# Reading a Greasy Groove with Charged Edges: A Nanobody Meets an EthD Family Reductase

How does a small protein hold on to a surface that is mostly oil but edged with charge? The target is an EthD family reductase from Pseudonocardia. Its site is lined with leucine, valine, isoleucine and alanine from helices and strands, while Arg64, Lys77 and Asp81 add charge. A binder has to bury greasy side chains there without leaving those charges unsatisfied.

Target sequence: MYLLTATYAHPDDPERFLAHFRDVHSPIVRRFPGLRHLSWSRCETADGTPPPDHLIARVGFADRESALAALASPAGKEAVDDLALFAGAGVRIDLGEEVVEL

The binder is a nanobody, which meets its target through three loops, CDR1, CDR2 and CDR3. Residues are numbered sequentially along each chain.

Starting nanobody sequence: QVQLQESGGGLVQAGGSLRLSCAASGRTFLLPVMGWFRQAPGKEREFVAAVNLRGPSTYYADSVKGRFTISRDNAKNTVFLQMNSLKPEDTAVYYCAGGVLVTAVDDELLYNYWGKGTQVTVSS

Folding the sequences together gives this model.
């Protein structure tokens, strides 16, 4: 599977971040053409201090071409515009093939 | 919400030079790539150059390699296009663009933010 990975820095208001991510951002992503997978995890540290990053989301497609087409689509452009509303602390977007070992 | 503003366009004679500037404001944390596209009358908009704002990589269309140089001032959120040895076929409206991915930098569909454009006219 080919993954678009979004890594979010710590927001000023983590509860507001999560509410917007779940209620607004994720529904936009669910409309991506060719979407095969959507998951996310909250980052933690062993000692309870804030981790370097807050949340990592994974958006899966059949291949690189499918991932790029989804980003170029109306839903993809809408998702990028939406980042400005809740991801103000920063977001990094990376692409790559997922190698499944189990 | 990113706003891009071009400046530095104008009229120049063939063989001359111009320097375009693009200032980014607003949520610039979204922009790992900025680039330039141009559109001549009656033609489709085409890629000119792009720069990776998170690393050293620059990219050029074949038609401008060796004549145009893209550079940046990250402290001012500004990207520049130095255009040397200008030709009449370089006449176009030049658009600054910003995107969230440093991949397929010549695909205008992957750029999310666009300036209004600045006219460059090269007389023969």
């Amino acid at each position: 599977m080919y993954l678009l990975t979004a890594t979010y820095a710590h927001p000023d208001d983590p509860e507001r971040f999560l509410a917007h991510f779940r209620d607004v951002h994720s529904p936009i992503v669910r409309r991506f053409p060719g979407l095969r997978h959507l998951s996310w995890s909250r980052c933690e540290t062993a000692d309870g201090t804030p981790p370097p990053d807050h949340l990592i989301a994974r958006v899966g497609f059949a291949d690189r071409e499918s991932a790029l087409a989804a980003l170029a689509s109306p839903a993809g452009k809408e998702a990028v515009d939406d980042l400005a509303l809740f991801a103000g602390a920063g977001v990094r977007i990376d692409l790559g093939e997922e190698v499944v070992e189990l | 919400q990113v706003q891009l503003q071009e400046s530095g366009g104008g009229l120049v004679q063939a063989g001359g030079s111009l320097r375009l500037s693009c200032a980014a404001s607003g949520r610039t944390f979204l922009l790992p790539v900025m680039g330039w596209f141009r559109q001549a009358p009656g033609k489709e908009r085409e890629f000119v150059a792009a720069v990776n704002l998170r690393g050293p990589s620059t990219y050029y269309a074949d038609s401008v390699k060796g004549r145009f140089t893209i550079s940046r001032d990250n402290a001012k959120n500004t990207v520049f296009l130095q255009m040397n040895s200008l030709k009449p076929e370089d006449t176009a409206v030049y658009y600054c663009a910003g995107g969230v991915l440093v991949t397929a930098v010549d695909d205008e569909l992957l750029y999310n933010y666009w300036g209004k454009g600045t006219q460059v006219t090269v007389s023969s």

In the starting model, Arg27, Phe29 and Leu30 of CDR1 sit around the target's Leu83 to Gly90, while CDR3 covers the helices and strands with Val100, Leu101 and Leu110. Each round tries a mutation on the baseline, the best design so far. The structures and the verdicts alike are a prediction model's opinion of the interface; nothing here is measured in a lab.

## R54E

Arg54 in CDR2 makes only light contact with the target's Val91 and Arg92. R54E swaps its positive charge for a negative one. For binding to the target, is the variant an upgrade or a downgrade?

Neither; the prediction is a sideways move, and the baseline stays. Glu54 has no lasting contact with the target. Probably little changes because Arg54 has so little contact to lose.

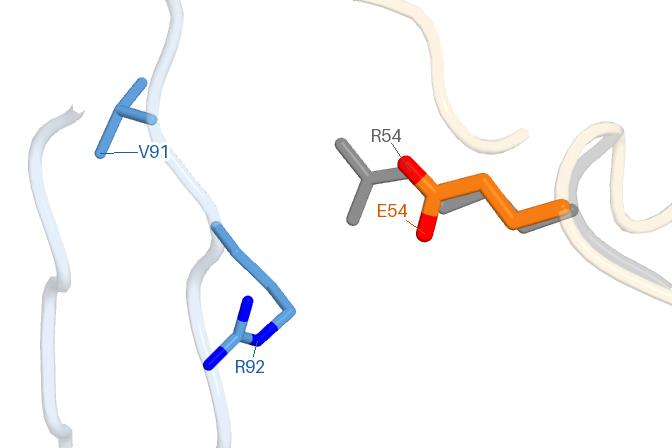
R54E in close-up, with the old side chain in gray, the new one in orange and the target's Val91 and Arg92 in blue. These views use one predicted model apiece and draw its polar contacts as dashes; the text counts only contacts that most of the models share.

## R54W with Y111Q

Now two mutations arrive together. R54W puts a large aromatic ring where Arg54 lightly touches the target's Val91 and Arg92. Y111Q replaces a CDR3 tyrosine that grazes the target's Lys77. Does the pair hurt the binder's binding?

Yes, severely, according to the prediction, so the baseline stays. The model can no longer place the binder with confidence, leaving no reliable new contacts to read. Either mutation, or both, could be responsible.

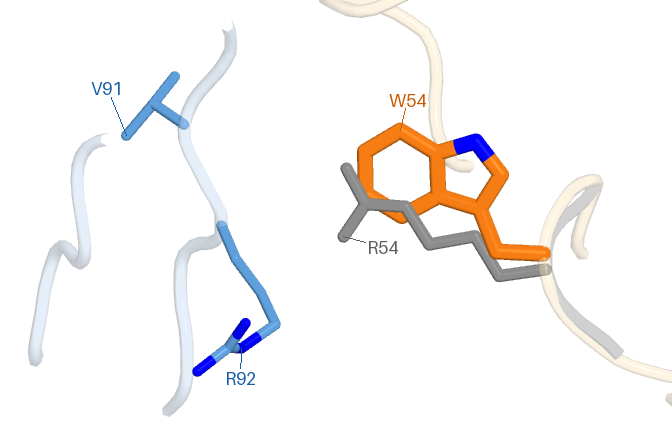
R54W laid onto the earlier design's pose, near the target's Val91 and Arg92.

## L101G

Leu101, in CDR3, nestles against the target's Leu71 and Ile93. L101G strips that side chain away. Will it let the binder engage the target more strongly?

No, far less strongly, the model predicts, and the baseline is kept. The binding pose becomes uncertain. Glycine has no side chain to bury against the greasy surface, which is the likely reason.

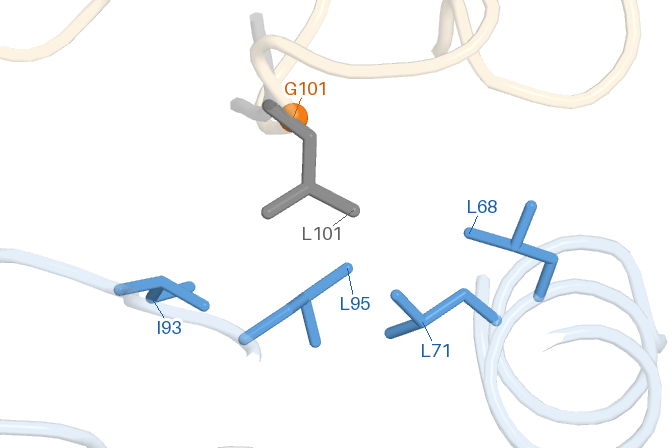
L101G laid onto the earlier design's pose, with the target's Leu68, Leu71, Ile93 and Leu95.

## V100F

Next door, Val100 fits against the target's Val80 and Ile93. V100F keeps the greasy character but adds a bulky ring. What would you expect it to do to the strength of binding, if anything?

Probably weaken it: the prediction is worse, and the baseline stands. Again the model finds no pose it trusts. Since phenylalanine is also greasy, size is the likelier problem.

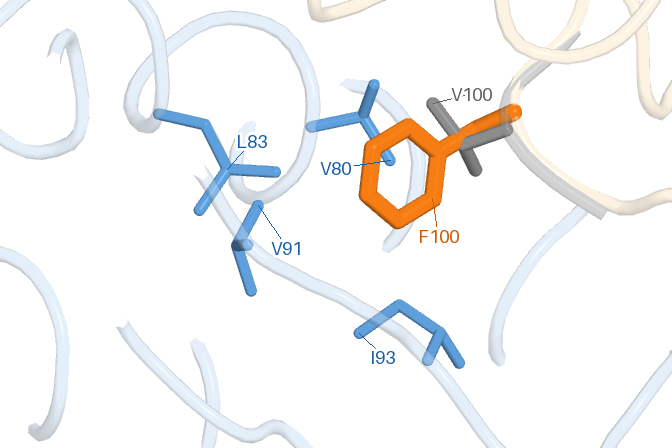
V100F in close-up, with the target's Val80, Leu83, Val91 and Ile93.

## N112P

Toward the end of CDR3, Asn112 rests against the target's Val80. N112P brings in proline, whose ring restricts the backbone. Tighter or looser binding?

Much looser, by the model's prediction, so the baseline is unchanged. The pose is no longer dependable. Proline's rigidity may prevent the loop from taking the shape it needs.

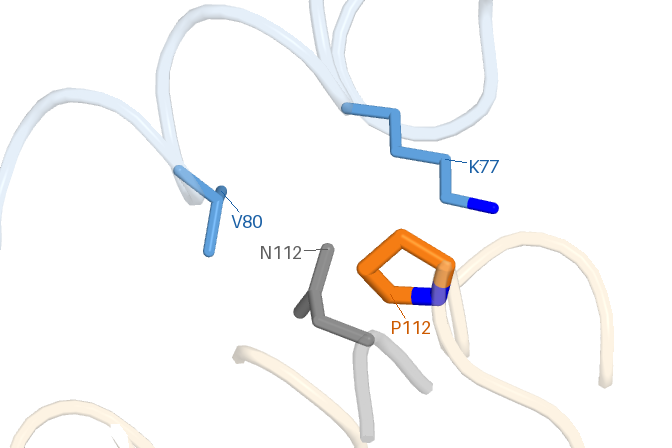
N112P in close-up, with the target's Lys77 and Val80.

## T103E with L109S

Two CDR3 mutations come together here. Thr103 hydrogen-bonds to the target's Arg64, and T103E offers that arginine a negative charge. Leu109 hydrogen-bonds to the target's Lys77 through its backbone, and L109S exchanges a greasy side chain for a small polar one. Is the effect on predicted binding an increase, a decrease, or no change?

An increase, and this pair becomes the new baseline. Glu103 now lies against Arg64 and forms a salt bridge with it, while Ser109 keeps the backbone bond to Lys77. Leu101 gives up its contacts with the target's Leu71 and Ile93, so the gain has a price. Opposite charges plausibly help, but the two mutations are not separated, so neither earns sole credit.

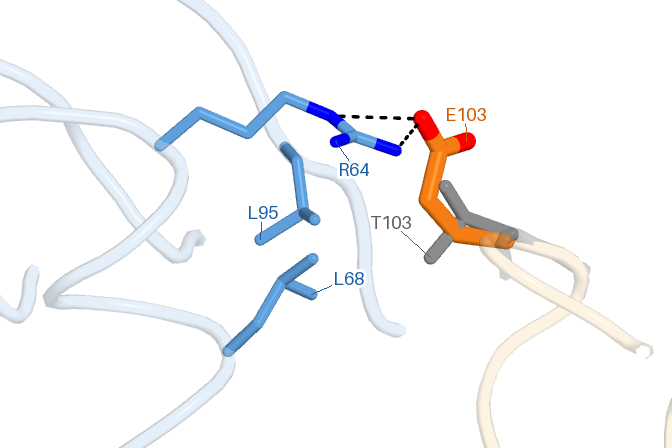
T103E in close-up, with the target's Arg64, Leu68 and Leu95.

## R27V with Y113S

In this baseline, Arg27 of CDR1 lies against the target's Ala84, and its side chain hydrogen-bonds to that residue's backbone. R27V makes the position greasy and uncharged. Y113S shortens a CDR3 tyrosine that brushes the target's Val80 and Asp81. Is the double variant an upgrade or a downgrade?

A downgrade, the model predicts, so the pair is not carried forward. Val27 still rests on Ala84, but Ser113 has no steady contact, and neighboring Tyr111 loses a backbone hydrogen bond to the target's Lys77. The round cannot say which mutation does the damage.

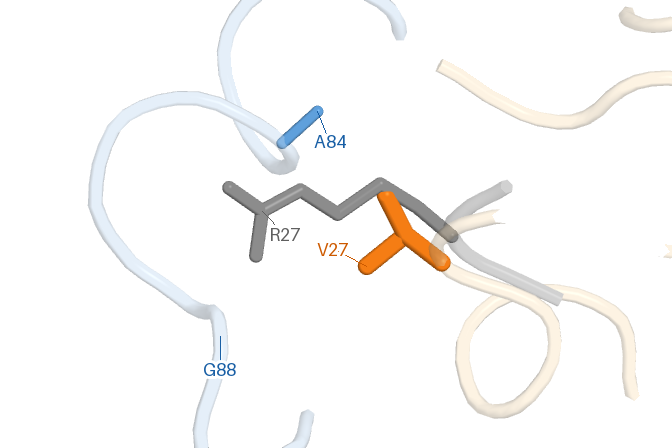
R27V in close-up, with the target's Ala84 and Gly88.

## E103Y

Glu103 holds the target's Arg64 through a salt bridge. E103Y replaces the acid with a large, uncharged aromatic. Does that hurt the binder's binding?

Yes, and the predicted loss is large; the baseline keeps its glutamate. Tyr103 leans on the target's Leu95 instead. That greasy contact probably does not repay Arg64 for its lost charge partner.

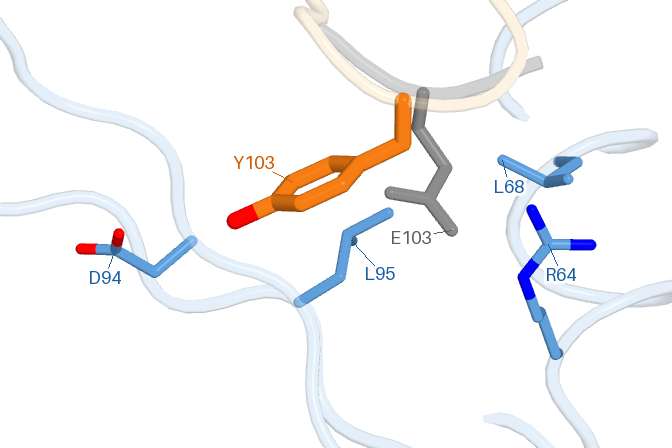
E103Y in close-up, with the target's Arg64, Leu68, Asp94 and Leu95.

## Y113D

Tyr113 skims the target's Val80 and Asp81. Y113D, this time alone, swaps the ring for a short acid. Will the binder engage the target more strongly?

No, less strongly, by prediction, and the baseline remains. Asp113 makes no lasting contact. Elsewhere, Phe29 leaves the target's Ala87, and Glu103 no longer lies snugly against Arg64. Losing the large aromatic side chain is a likely cause.

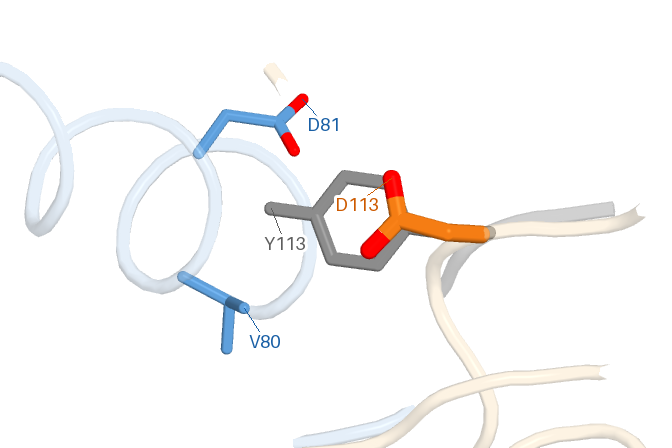
Y113D in close-up, with the target's Val80 and Asp81.

## F29L with E103R

Phe29 of CDR1 sits against the target's Ala87 and Gly88, and F29L trades its ring for a smaller greasy side chain. E103R, meanwhile, turns the partner of the target's Arg64 from negative to positive. What would you expect the pair to do to binding, if anything?

Probably weaken it, and by a lot, so the baseline is retained. Leu29 has no stable contact, and Arg103 only grazes Arg64, although Leu101 regains the target's Leu71. Two like charges facing each other plausibly contribute, but the share owed to F29L is unknown.

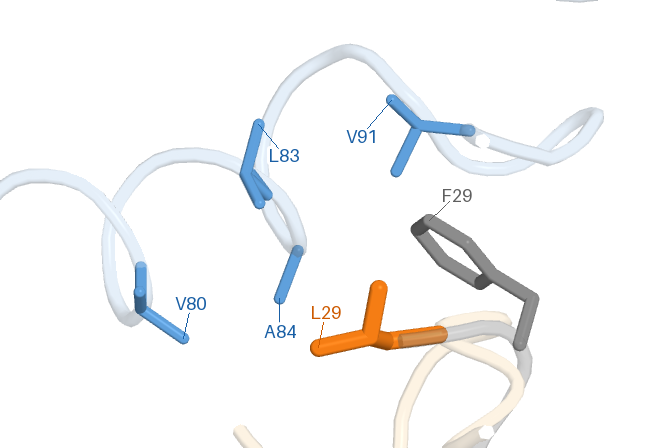
F29L, with the old binder laid onto the new pose, near the target's Val80, Leu83, Ala84 and Val91.

## Y111T

Tyr111 hydrogen-bonds to the target's Lys77 through its backbone. Y111T replaces the aromatic side chain with a small one. Tighter or looser?

Looser, the model predicts, and the baseline is kept. Thr111 preserves the Lys77 bond, yet Arg27 loses its hydrogen bond to Ala84 and Glu103 loses its salt bridge with Arg64. The harm therefore looks indirect; perhaps the bulky tyrosine helps hold the binder's loops in place.

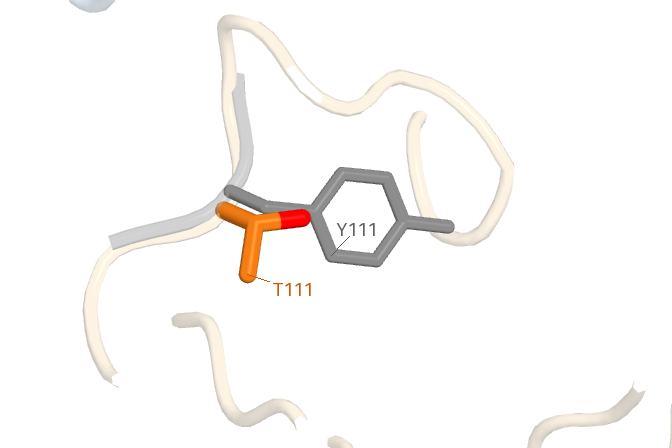
Y111T in close-up, where no target residue is close enough to be drawn.

## L30W

Leu30 in CDR1 fits against the target's Leu83 and Ala84. L30W offers a much larger aromatic surface. Should predicted binding be classed as increased, decreased, or unchanged?

Decreased, so the leucine stays in the baseline. Trp30 keeps Leu83 and reaches Val91 but leaves Ala84. Around it, Arg27 loses its packing against Ala84, and Phe29 comes away from Ala87 and Gly88. The extra bulk probably displaces its neighbors.

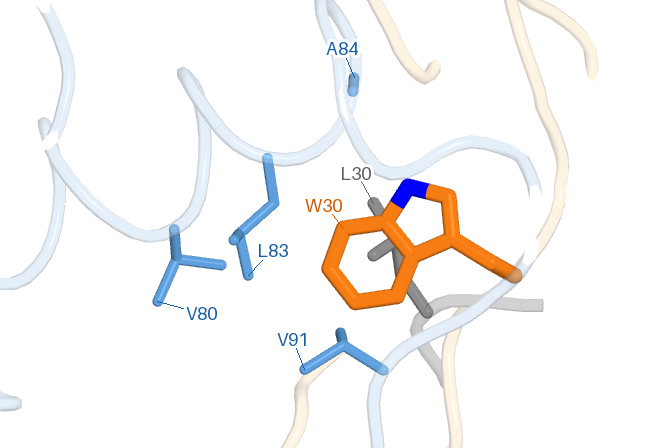
L30W in close-up, with the target's Val80, Leu83, Ala84 and Val91.

## Y113N

Back to Tyr113, still lightly touching the target's Val80 and Asp81. Y113N is close in size to the aspartate tried before, but has no charge. Upgrade or downgrade?

A steep downgrade, by prediction, and the baseline holds. Asn113 finds no steady contact, and Glu103 again loses its packing against Arg64. Removing the negative charge does not rescue the position, which points to the missing aromatic bulk.

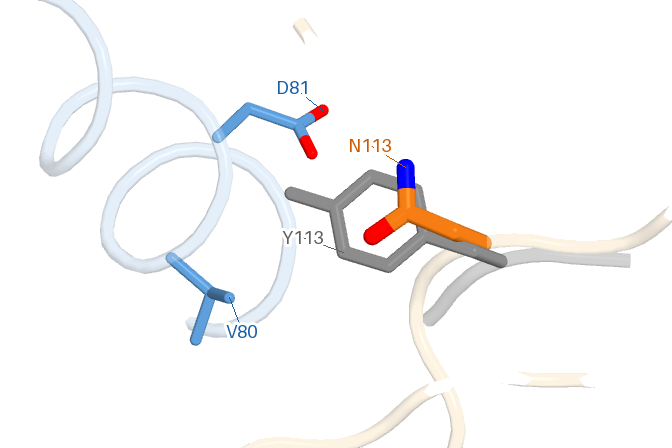
Y113N in close-up, with the target's Val80 and Asp81.

## S109A

Ser109 reaches the target's Lys77 with a backbone hydrogen bond. S109A removes only the side chain's hydroxyl group. Does this hurt binding?

No, predicted binding is essentially unchanged, and the baseline keeps its serine. Ala109 makes the same backbone bond, so the hydroxyl probably matters little.

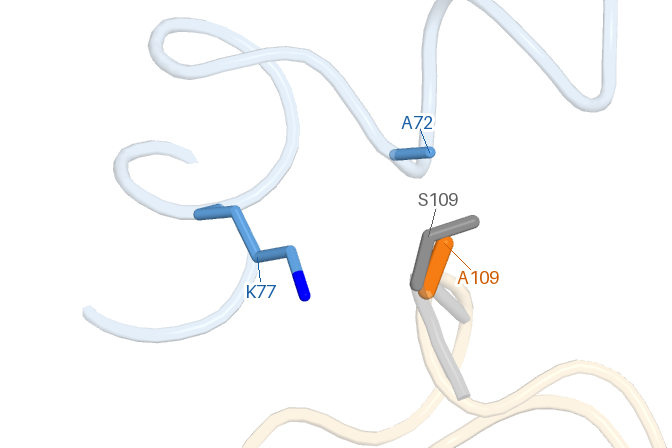
S109A in close-up, with the target's Ala72 and Lys77.

## S109W

The same position, with the same backbone bond to the target's Lys77, now receives a very large side chain. Will S109W strengthen the binder's hold?

No, the model expects a weaker one, and the baseline is unchanged. Trp109 still makes the backbone bond, so the listed contact does not explain the loss. Sheer bulk is a reasonable suspect.

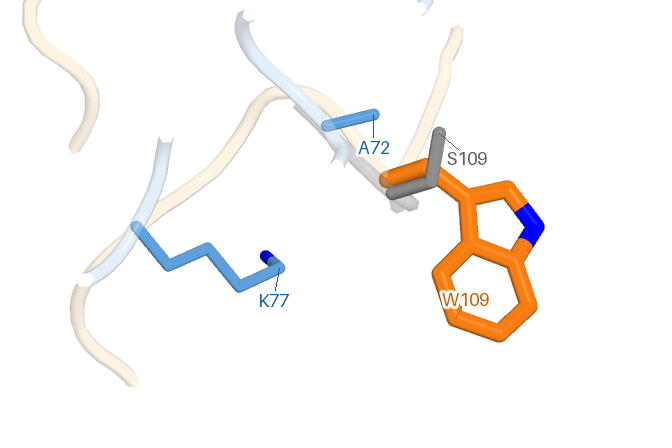
S109W in close-up, with the target's Ala72 and Lys77.

## R27H

Arg27 rests on the target's Ala84 and hydrogen-bonds to its backbone. R27H substitutes a shorter, aromatic side chain. What would you expect to happen to binding, if anything?

It probably strengthens: the prediction is better, and His27 joins the baseline. It still sits against Ala84 but without the hydrogen bond. The contacts alone do not explain the gain; a flatter, less strongly charged side chain may simply suit this greasy patch better.

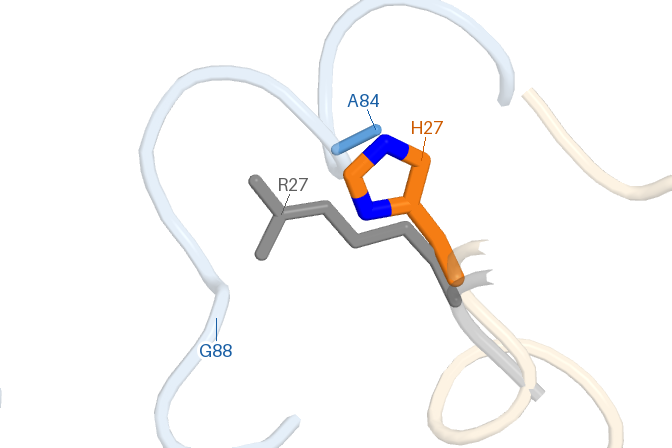
R27H in close-up, with the target's Ala84 and Gly88.

## L31I

Leu31 in CDR1 has no steady contact with the target. L31I merely rearranges the same number of carbon atoms. Tighter, looser, or neither?

Tighter, by prediction, and Ile31 enters the baseline. It has no steady target contact either, so the contacts offer no explanation. An effect on the loop's own shape is possible but unproven.

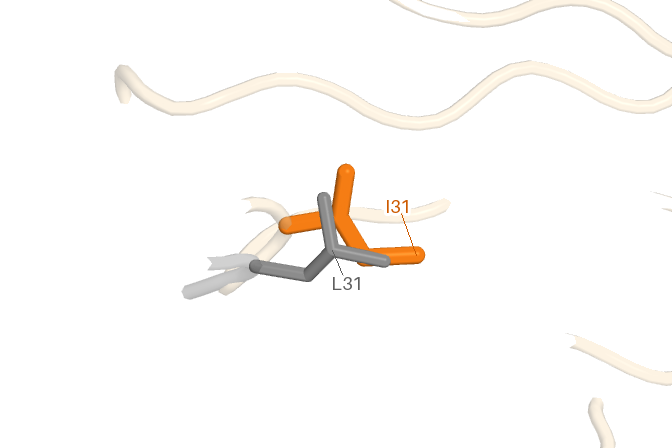
L31I in close-up, where no target residue is close enough to be drawn.

## The design that emerges

This last baseline is the overall best. It carries R27H, L31I, T103E and L109S, and is predicted to bind far better than the starting nanobody, through an interface the model places with confidence.

Final nanobody sequence: QVQLQESGGGLVQAGGSLRLSCAASGHTFLIPVMGWFRQAPGKEREFVAAVNLRGPSTYYADSVKGRFTISRDNAKNTVFLQMNSLKPEDTAVYYCAGGVLVEAVDDESLYNYWGKGTQVTVSS

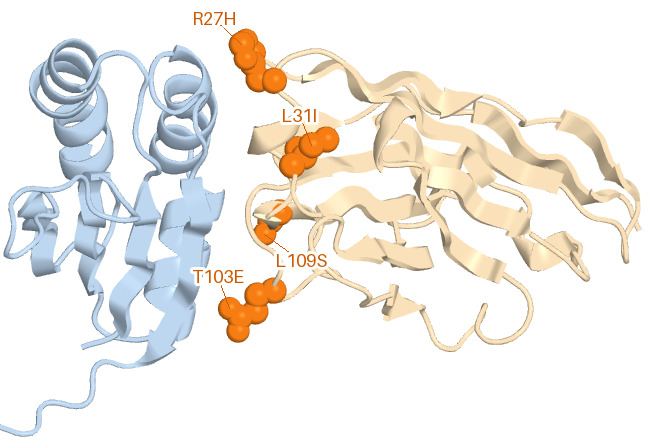
The whole final complex, with the target in pale blue, the binder in pale orange and the side chains that differ from the start as orange spheres.

## What this target wants from a binder

The predictions favor a greasy core of well-fitted, moderate size. In the final model, Val100 meets the target's Val80 and Ile93, Leu101 meets Leu95, Leu110 meets Leu68 and Ala72, and Leu30 meets Leu83 and Ala84. Emptying position 101 or enlarging position 100 or 30 is predicted to cost binding. Phe29 covers Ala87 and Gly88, though its only replacement came alongside another mutation.

At position 103, the predictions favor an acid facing the target's Arg64. Tyrosine does far worse there, and arginine also fails, though in company with F29L. The acid's original gain remains shared with L109S.

Position 109 favors something small: serine and alanine look equivalent, tryptophan worse, and the bond to Lys77 comes from the backbone in every case. Aromatic residues are favored at 111 and 113. In the final model, Tyr113 hydrogen-bonds to Asp81, and neither aspartate nor asparagine replaces it well. Proline is best avoided at 112, where Asn112 touches Val80.

Around Ala84, histidine at 27 is preferred to arginine. Position 54 is less clear: Arg54 hydrogen-bonds to Val91's backbone in the final model, yet glutamate did about as well in the starting design. Isoleucine at 31 is favored for reasons the contacts do not show. Whether any of this holds in a test tube is still unknown.